Engineer: The target is an HPr family phosphocarrier protein: MLETTAVITLDTIQRVKNFVEVVTKYDEEITIKSHRYEVNAKSIMAIFSLNLLEPINVCLYCDDSSVVKRFVDDMKGFEKI

The starting binder is an antibody Fv: VH: EVQLQQSGTVLARPGASVKMSCKASGYTLIDQNIHWVKQRPGQGLEWIGTISPELDQTSYNQKFKGKAKLTAVTSASTAYMEVSSLTNEDSAVYYCTRRGDNDRIGFAYWGQGTSVTVSS VL: DVLMTQTPLSLPVSLGDQASISCRSSQSLVRPSGNTPLEWYLQKPGQSPKLLIYKVSNRASGVPDRFSGSGSGTDFTLKISRVEAEDLGVYYCFQSRYAPTFGGGTKLEIK

Folding the sequences together gives this model.
């Protein structure tokens, strides 16, 4: 299964909530990698355990190109401008 | 019906390169990643890497970086693998494979394999 | 890399016997979601591999119910309740939690 990574910033509570709402619509595996830990991106409690003042790596594990394209587009809304 | 048709047997000399093909039919090549698997004679299976034809992105098993190169030509519905600097250790059957329509199902579709023999 | 160790390397059986094949990973295969991307493949002589089991215990389409998978974490088992001639070949476990790796294979053969 191919890993697709997006670099995003979730530096407000509202951005975290919006992010979780987006990723929970996926059936596929989405994680956030933080140093040696990998947490479930669909768990709002796990996200709040991270250092959210810095950019984070969000990983989708999927071989379906249409899902990957949607993921890339959805993550653009969470990139730092 | 989804099919992956691979190119024929290759006899090659050490130091040469071989480029083999995997032609997809019964679906659109860009819809699913293509994975490649190596099997030496009488040996087990070894994952080489994968290519996303739509995104033109690859991921390799570290062992095969610089040895294998994955490409795809969408207009020809064909994925390719090139194996370079051939040695006896590269003599193997090489498979292309694709996951089922649900990624959770695993490698549901396999090519018939391309046999490569490297001899002096 | 995750090492996938299969035992036994060779499993001689009589037709109609139950067969049990073990696969052990060097680290847990459980994703943060709770899913375990462990699969079993059968390769019959002269053929491409065929998917039997995905996500530890789910049979792929067309796979007879005499095949069952079980296990968790690092320890996984494939069972065949009544071995038939078409079941002979080499069985491989496979993980994609990390960089994908296959087990070394288990050859199911007639005594």
């Amino acid at each position: 299964m191919l890993e697709t990574t997006a670099v995003i910033t979730l530096d407000t509570i509202q951005r975290v909530k919006n992010f979780v709402e987006v990723v929970t619509k996926y059936d596929e595996e989405i994680t956030i990698k933080s140093h040696r830990y990998e947490v479930n991106a669909k768990s709002i409690m796990a996200i709040f355990s991270l250092n959210l003042l810095e950019p984070i790596n969000v990983c989708l594990y999927c071989d379906d190109s249409s899902v990957v394209k949607r993921f890339v587009d959805d993550m653009k809304g969470f990139e730092k401008i | 019906e989804v099919q992956l048709q691979q190119s024929g047997t290759v006899l090659a000399r050490p130091g040469a390169s071989v480029k083999m093909s995997c032609k997809a039919s019964g679906y659109t090549l860009i819809d699913q990643n293509i994975h490649w698997v190596k099997q030496r004679p009488g040996q087990g299976l070894e994952w080489i890497g994968t290519i996303s034809p739509e995104l033109d992105q690859t991921s390799y098993n570290q062992k095969f970086k610089g040895k294998a190169k994955l490409t795809a030509v969408t207009s020809a519905s064909t994925a390719y693998m090139e194996v370079s600097s051939l040695t006896n250790e590269d003599s193997a059957v090489y498979y292309c494979t694709r996951r089922g329509d649900n990624d959770r199902i695993g490698f549901a579709y396999w090519g018939q394999g391309t046999s490569v023999t490297v001899s002096s | 890399d995750v090492l996938m160790t299969q035992t036994p390397l060779s499993l001689p059986v009589s037709l109609g016997d139950q067969a049990s094949i073990s696969c052990r990973s060097s680290q847990s295969l459980v994703r943060p979601s709770g899913n375990t991307p462990l699969e079993w493949y059968l390769q019959k002589p002269g053929q491409s591999p065929k998917l039997l089991i995905y996500k530890v215990s789910n049979r792929a389409s067309g796979v007879p119910d005499r095949f069952s998978g079980s296990g968790s974490g690092t320890d996984f088992t494939l069972k065949i309740s009544r071995v038939e001639a078409e079941d002979l070949g080499v069985y491989y476990c496979f993980q994609s939690r990390y960089a994908p790796t296959f087990g070394g294979g288990t050859k199911l053969e007639i005594k």

How does it sit?

Analyst: All structures and outcomes here are computed, with no experimental confirmation. Numbering is sequential along each chain.

Heavy-chain Asn33, His35 and Arg99 converge on target Asp63, while heavy-chain Asp103 hydrogen-bonds to the nearby backbone. Heavy-chain Ile30 and Asp31 use their backbones to bond with target Ser65, and heavy-chain Glu54 pairs with target Lys69. Light-chain Arg31, Ser33 and Asn35 surround target Glu29, light-chain Pro32 rests on the target's strands, and light-chain Arg97 pairs with target Glu38.

Engineer: Is heavy-chain Arg104→Lys favourable or unfavourable for binding?

Analyst: Unfavourable, in the prediction. This CDR-H3 arginine only grazes target Asp27, yet the lysine candidate cannot be placed reliably. So faint a contact does not explain the loss.

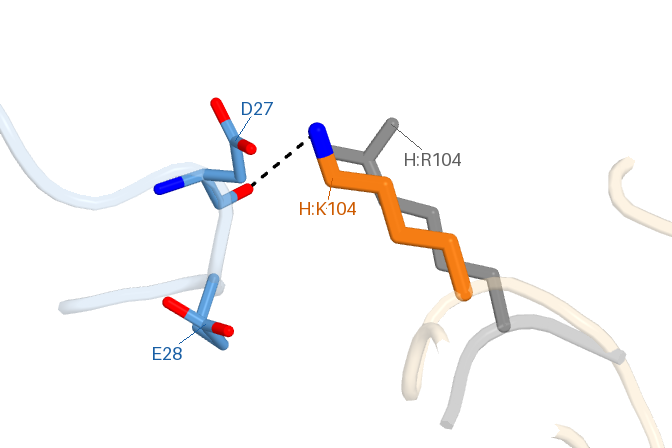
Heavy-chain Arg104→Lys beside target Asp27 and Glu28, with the old side chain gray, the new one orange and target residues blue. The close-ups each come from a single predicted structure, whose polar contacts are dashed; the text counts only contacts that most of the models share.

Engineer: How would you classify heavy-chain Leu55→Phe + light-chain Ser33→Arg?

Analyst: Strongly affinity-reducing, as modelled. The CDR-H2 leucine lies against target Val68, and the CDR-L1 serine hydrogen-bonds to target Glu29. No dependable pose emerges afterwards. Both replacements are bulkier, and either might crowd its site.

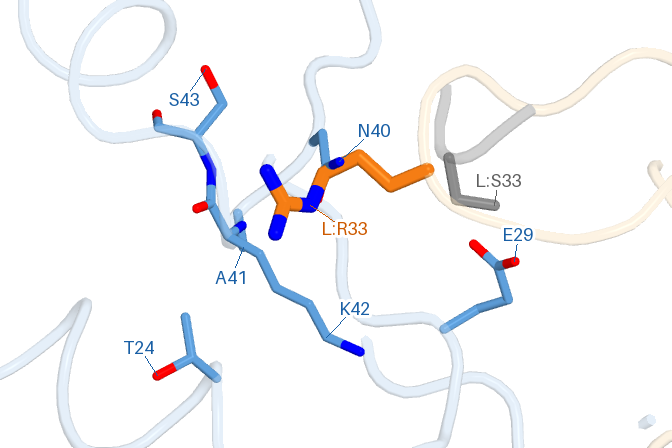
Light-chain Ser33→Arg, overlaid on the earlier pose, near target Glu29, Asn40 and Lys42.

Engineer: Your verdict on heavy-chain His35→Ala: help, hindrance or neither?

Analyst: A predicted hindrance. In CDR-H1, histidine touches and hydrogen-bonds to target Asp63. The candidate's placement is uncertain, but alanine's methyl group cannot supply that bond.

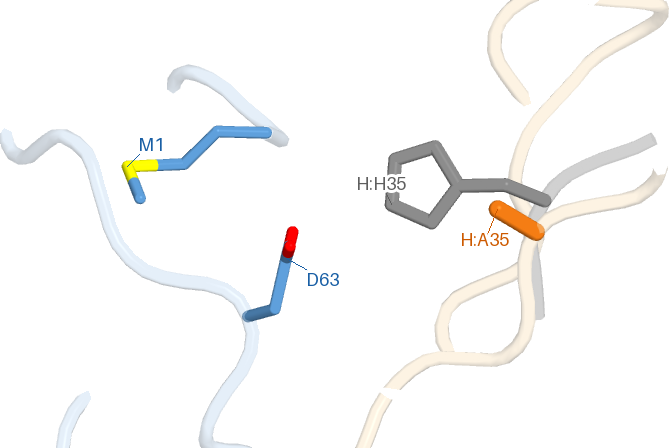
Heavy-chain His35→Ala near target Met1 and Asp63.

Engineer: Is heavy-chain Glu54→Gln + Asp103→Tyr favourable or unfavourable?

Analyst: Very unfavourable, by the computation, with no trustworthy pose. Glutamine removes the CDR-H2 charge that pairs with target Lys69. Tyrosine puts a large ring where the CDR-H3 aspartate bonds to the backbone of target Asp63 and Asp64. Either substitution could be responsible.

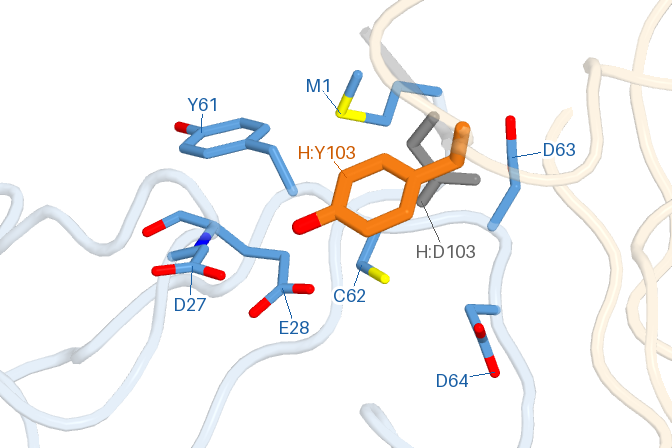
Heavy-chain Asp103→Tyr, overlaid on the earlier pose, near target Cys62, Asp63 and Asp64.

Engineer: Classify heavy-chain His35→Phe.

Analyst: Affinity-reducing, in the model, and the pose is unresolved. Phenylalanine keeps a ring but cannot hydrogen-bond to target Asp63. Together with alanine, this suggests that histidine's polar nitrogen matters beyond its bulk.

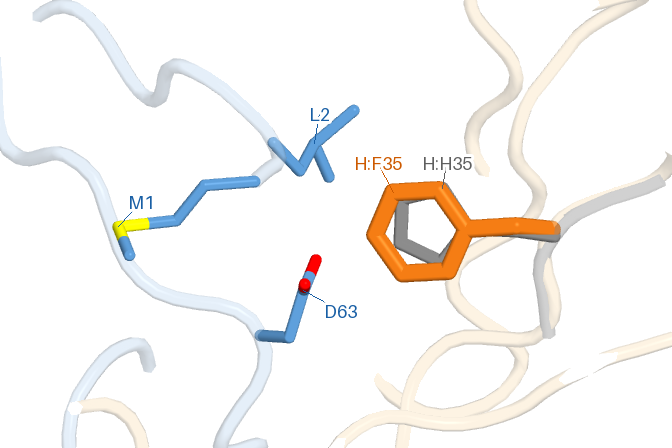
Heavy-chain His35→Phe, overlaid on the earlier pose, near target Met1, Leu2 and Asp63.

Engineer: Does heavy-chain Asp31→Gly + Glu54→Asp help or hinder?

Analyst: It is predicted to help, and becomes the working design. Glycine preserves CDR-H1's backbone bond with target Ser65. The shorter Asp54 keeps the salt bridge to target Lys69 and adds a hydrogen bond to Ser65, although heavy-chain Asp103 loses its bond to target Asp64. The new bond may explain the gain, but neither substitution is isolated.

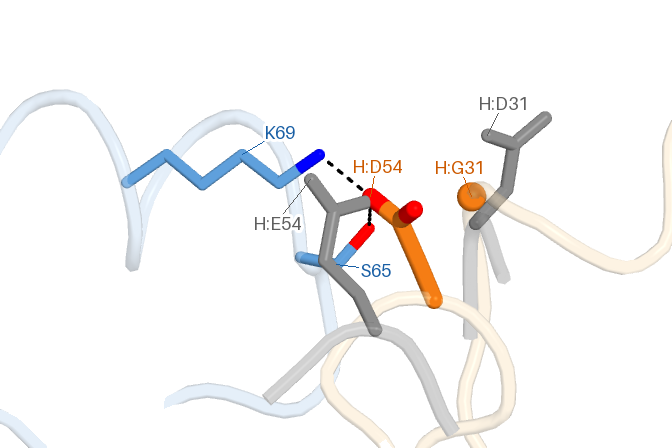
Heavy-chain Asp31→Gly + Glu54→Asp beside target Ser65 and Lys69.

Engineer: Is light-chain Pro32→Lys + Arg97→Pro favourable or unfavourable?

Analyst: Highly unfavourable, as computed. Pro32 in CDR-L1 nestles against target Thr31, Glu38, Val39 and Asn40, while Arg97 in CDR-L3 forms a salt bridge with Glu38. The candidate has no reliable placement; losing either the snug fit or the charge pair could account for that.

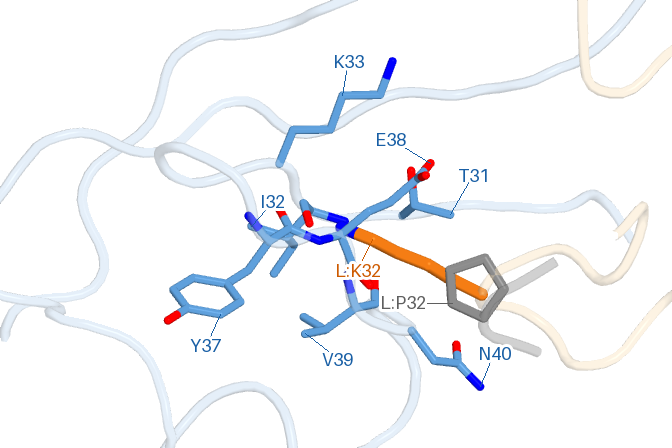
Light-chain Pro32→Lys, overlaid on the earlier pose, near target Thr31, Glu38, Val39 and Asn40.

Engineer: How would you class heavy-chain Asn33→Pro?

Analyst: Sharply affinity-reducing, in the prediction. This CDR-H1 asparagine holds target Asp63 through both backbone and side-chain hydrogen bonds. Proline has no hydrogen-bond donor and constrains the backbone, plausibly explaining why no convincing pose appears.

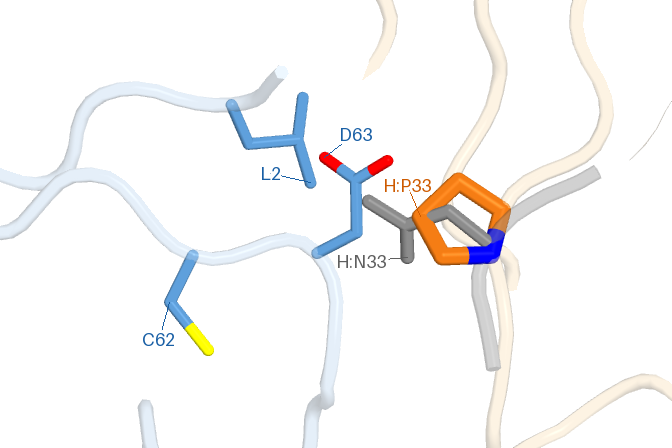
Heavy-chain Asn33→Pro near target Leu2, Cys62 and Asp63.

Engineer: Your verdict on heavy-chain Asp103→Gly?

Analyst: A predicted help, and it is carried forward. Aspartate bonds to the backbone of target Asp63 but sits near target Glu28, another negative charge. Glycine only brushes target Met1 and Asp63, and heavy-chain Arg99 loses its packing against Asp63. Relieving repulsion without adding bulk may outweigh those losses.

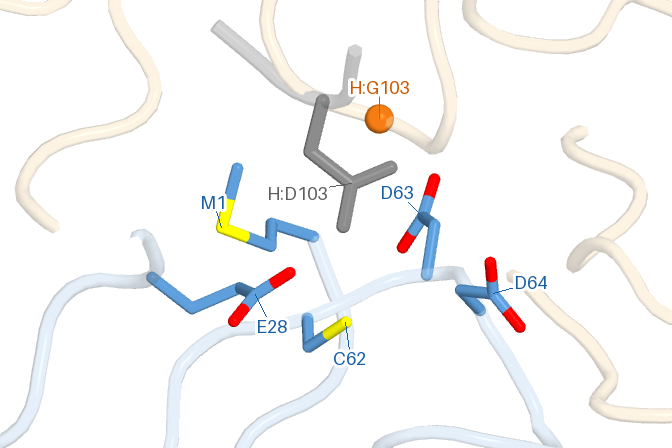
Heavy-chain Asp103→Gly near target Met1, Glu28 and Asp63.

Engineer: Is light-chain Arg31→Phe favourable or unfavourable?

Analyst: Very favourable, as modelled, and it joins the working design. At this stage the CDR-L1 arginine rests only on target Glu29. Phenylalanine covers target Glu29, Thr31 and Tyr61, and heavy-chain Arg99 settles against target Asp63 again. A flat ring probably suits this patch.

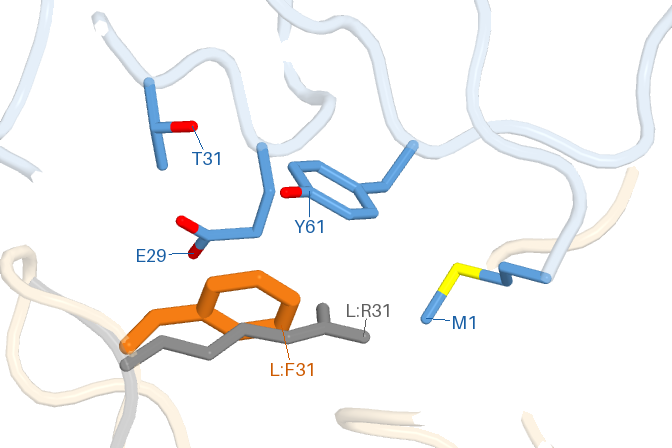
Light-chain Arg31→Phe beside target Glu29, Thr31 and Tyr61.

Engineer: Classify heavy-chain Thr50→Phe + Ser59→Tyr.

Analyst: Strongly affinity-reducing, by prediction. Both CDR-H2 positions go from skimming target Leu2 to pressing against it, and heavy-chain Asn102 meets target Asp64. However, heavy-chain Gly31, Gln32 and Asn33 lose hydrogen bonds to target Ser65, Asp64 and Asp63 respectively. The added bulk may lever CDR-H1 away.

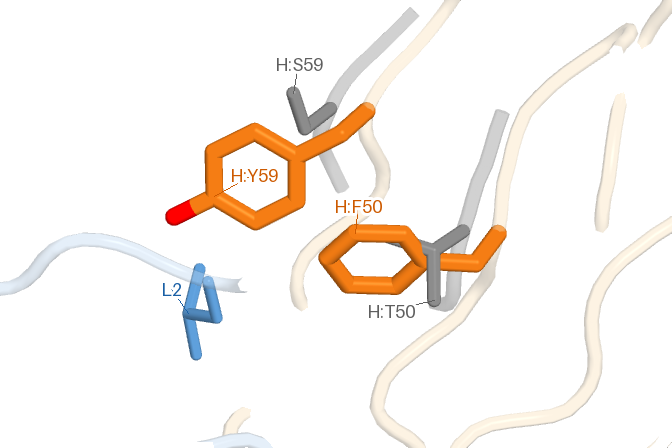
Heavy-chain Thr50→Phe + Ser59→Tyr beside target Leu2.

Engineer: Does light-chain Ser33→Thr help or hinder?

Analyst: It is expected to hinder. Threonine retains the hydrogen bond to target Glu29 and adds packing there, so the contacts leave the decline unexplained.

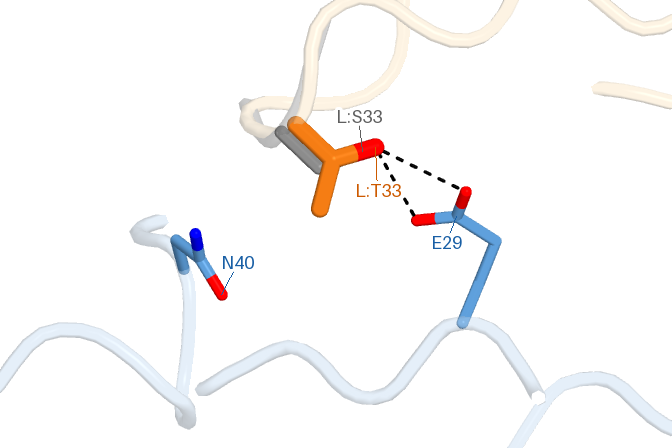
Light-chain Ser33→Thr near target Glu29 and Asn40.

Engineer: Is light-chain Phe31→Lys favourable or unfavourable?

Analyst: Very unfavourable, in the model. Lysine gains a salt bridge with target Glu29 but gives up target Thr31 and Tyr61. Despite some new packing elsewhere, heavy-chain Arg99 also loses its packing and salt bridge with target Asp63. The new charge pair apparently cannot replace the ring.

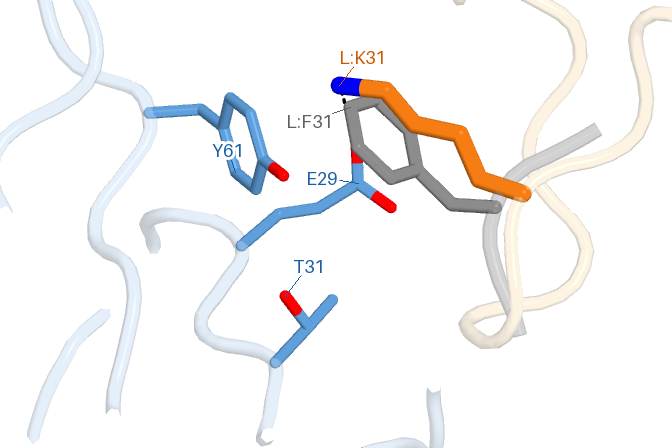
Light-chain Phe31→Lys beside target Glu29, Thr31 and Tyr61.

Engineer: How would you classify light-chain Phe31→Ile?

Analyst: Greatly affinity-reducing, as computed. Isoleucine stays against target Glu29 but misses Thr31 and Tyr61. Hydrophobicity alone seems insufficient without the ring's reach and shape.

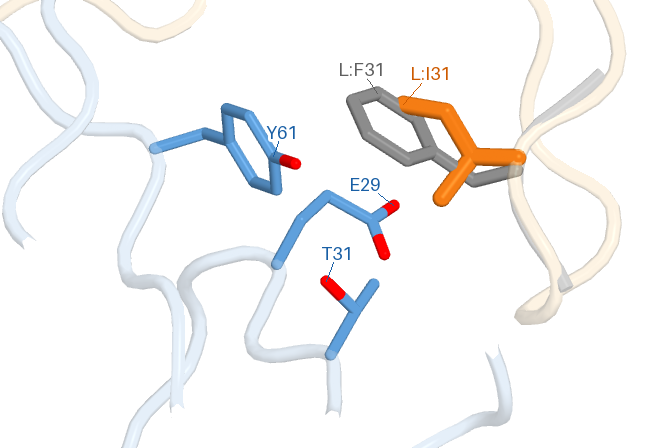
Light-chain Phe31→Ile beside target Glu29, Thr31 and Tyr61.

Engineer: Your verdict on light-chain Arg97→Met?

Analyst: A large predicted hindrance. The salt bridge to target Glu38 disappears, and methionine scarcely reaches target Tyr61. Heavy-chain Arg99 and Arg104 gain contact with target Met1 and Asp27 respectively, without compensating. Since methionine is long but uncharged, the charge probably matters.

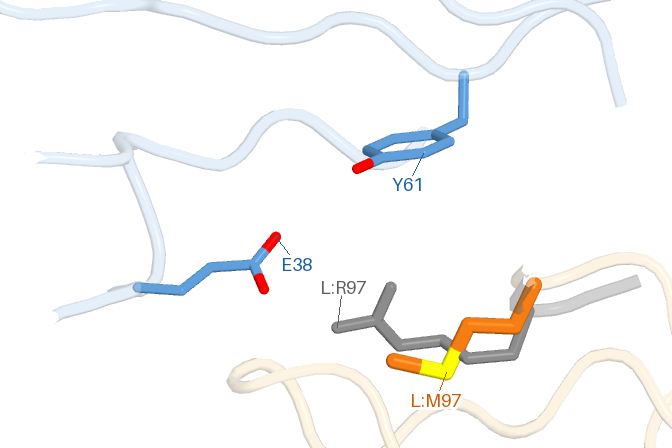
Light-chain Arg97→Met near target Glu38 and Tyr61.

Engineer: Is heavy-chain Ser59→Ala favourable or unfavourable?

Analyst: Neither; the prediction looks neutral. Both residues merely skim target Leu2, suggesting that the hydroxyl contributes little. The working design keeps serine.

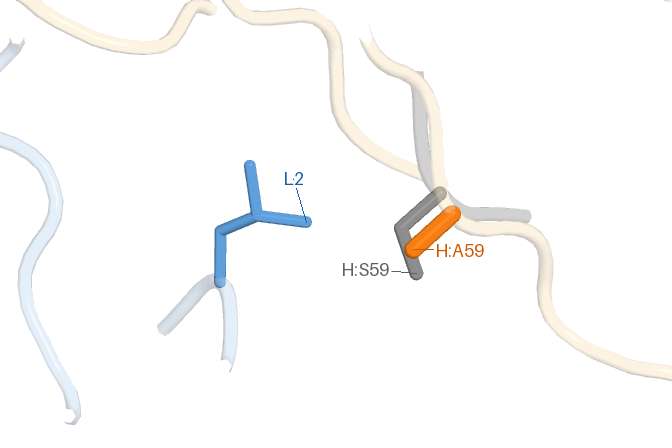
Heavy-chain Ser59→Ala beside target Leu2.

Engineer: Classify heavy-chain Thr50→Leu + light-chain Ser33→Gln.

Analyst: Affinity-reducing, as modelled. Leucine makes fuller contact with target Leu2. Glutamine touches target Glu29 and Lys42, but its hydrogen bond goes to Lys42 instead of Glu29. Heavy-chain Gln32 loses its bond to target Asp64, and heavy-chain Asn33 its backbone bond to target Asp63. That echoes the Thr50→Phe candidate, though neither isolates position 50.

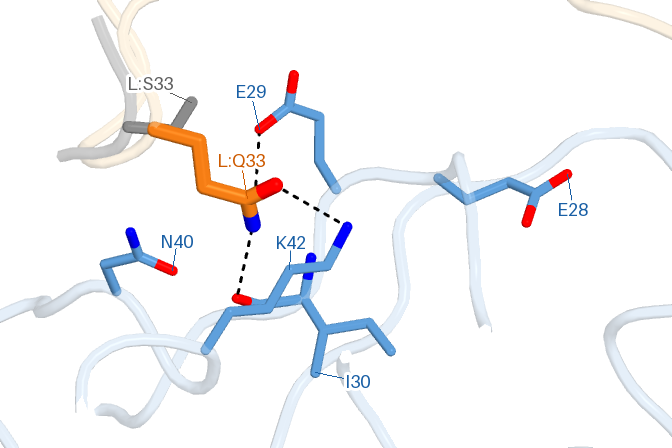
Light-chain Ser33→Gln near target Glu29 and Lys42.

Engineer: Does heavy-chain Gly31→Pro + light-chain Pro32→Lys help or hinder?

Analyst: It is predicted to hinder greatly. The new proline still bonds to target Ser65, but no longer backbone to backbone. Lysine keeps target Val39 while losing Thr31, Glu38 and Asn40. That lost fit is a plausible cause, but Pro32→Lys never appears alone.

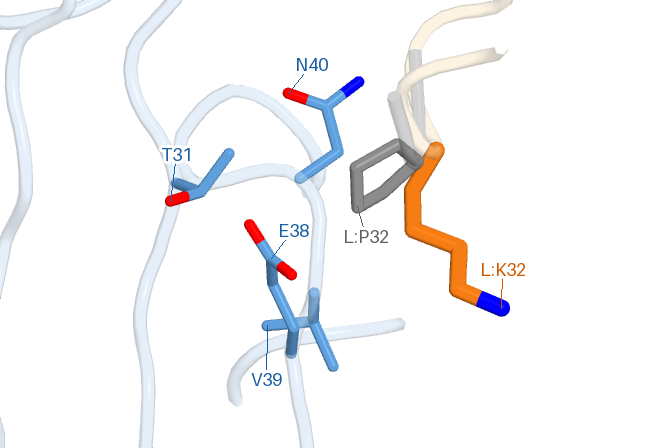
Light-chain Pro32→Lys beside target Thr31, Glu38, Val39 and Asn40.

Engineer: Which design is best overall?

Analyst: The one carrying heavy-chain Asp31→Gly + Glu54→Asp + Asp103→Gly and light-chain Arg31→Phe. It is predicted to bind far better than the start, with a confidently modelled interface.

Its sequence: VH: EVQLQQSGTVLARPGASVKMSCKASGYTLIGQNIHWVKQRPGQGLEWIGTISPDLDQTSYNQKFKGKAKLTAVTSASTAYMEVSSLTNEDSAVYYCTRRGDNGRIGFAYWGQGTSVTVSS VL: DVLMTQTPLSLPVSLGDQASISCRSSQSLVFPSGNTPLEWYLQKPGQSPKLLIYKVSNRASGVPDRFSGSGSGTDFTLKISRVEAEDLGVYYCFQSRYAPTFGGGTKLEIK

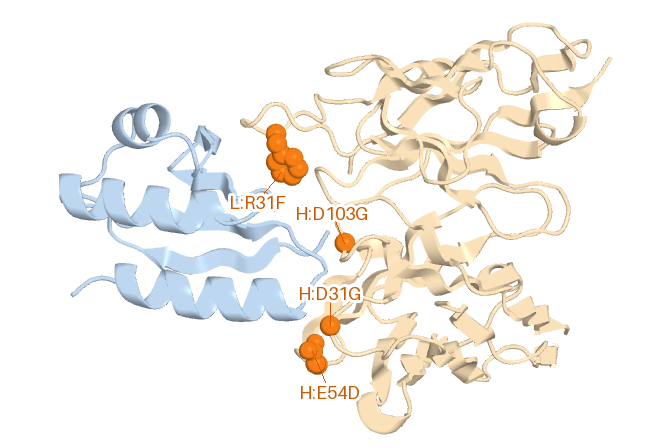
The whole final complex, with the target pale blue, the binder pale orange and side chains that differ from the start as orange spheres.

Engineer: What does this target want from a binder?

Analyst: The predictions favour well-placed polar partners for its acidic surface. Target Asp63 takes hydrogen bonds from heavy-chain Asn33 and His35 and a salt bridge from heavy-chain Arg99. Heavy-chain Gly31 and Gln32 extend that network to target Ser65 and Asp64. A short acid at heavy-chain 54 meets target Ser65 and Lys69, with heavy-chain Leu55 against the helix, and heavy-chain Arg104 pairs with target Asp27.

On the light chain, they favour an aromatic ring at 31 over target Glu29, Thr31 and Tyr61, proline at 32 against the strands, serine at 33 and asparagine at 35 for target Glu29, and arginine at 97 for target Glu38.

They argue against nonpolar replacements for heavy-chain His35 or light-chain Arg97, proline at heavy-chain 33, and an acid at heavy-chain 103, where glycine fares better. Enlarging light-chain Ser33 also looks costly, as, more tentatively, does bulk at heavy-chain 50. In these candidates, extra packing does not make up for disrupted bonds around target Asp63.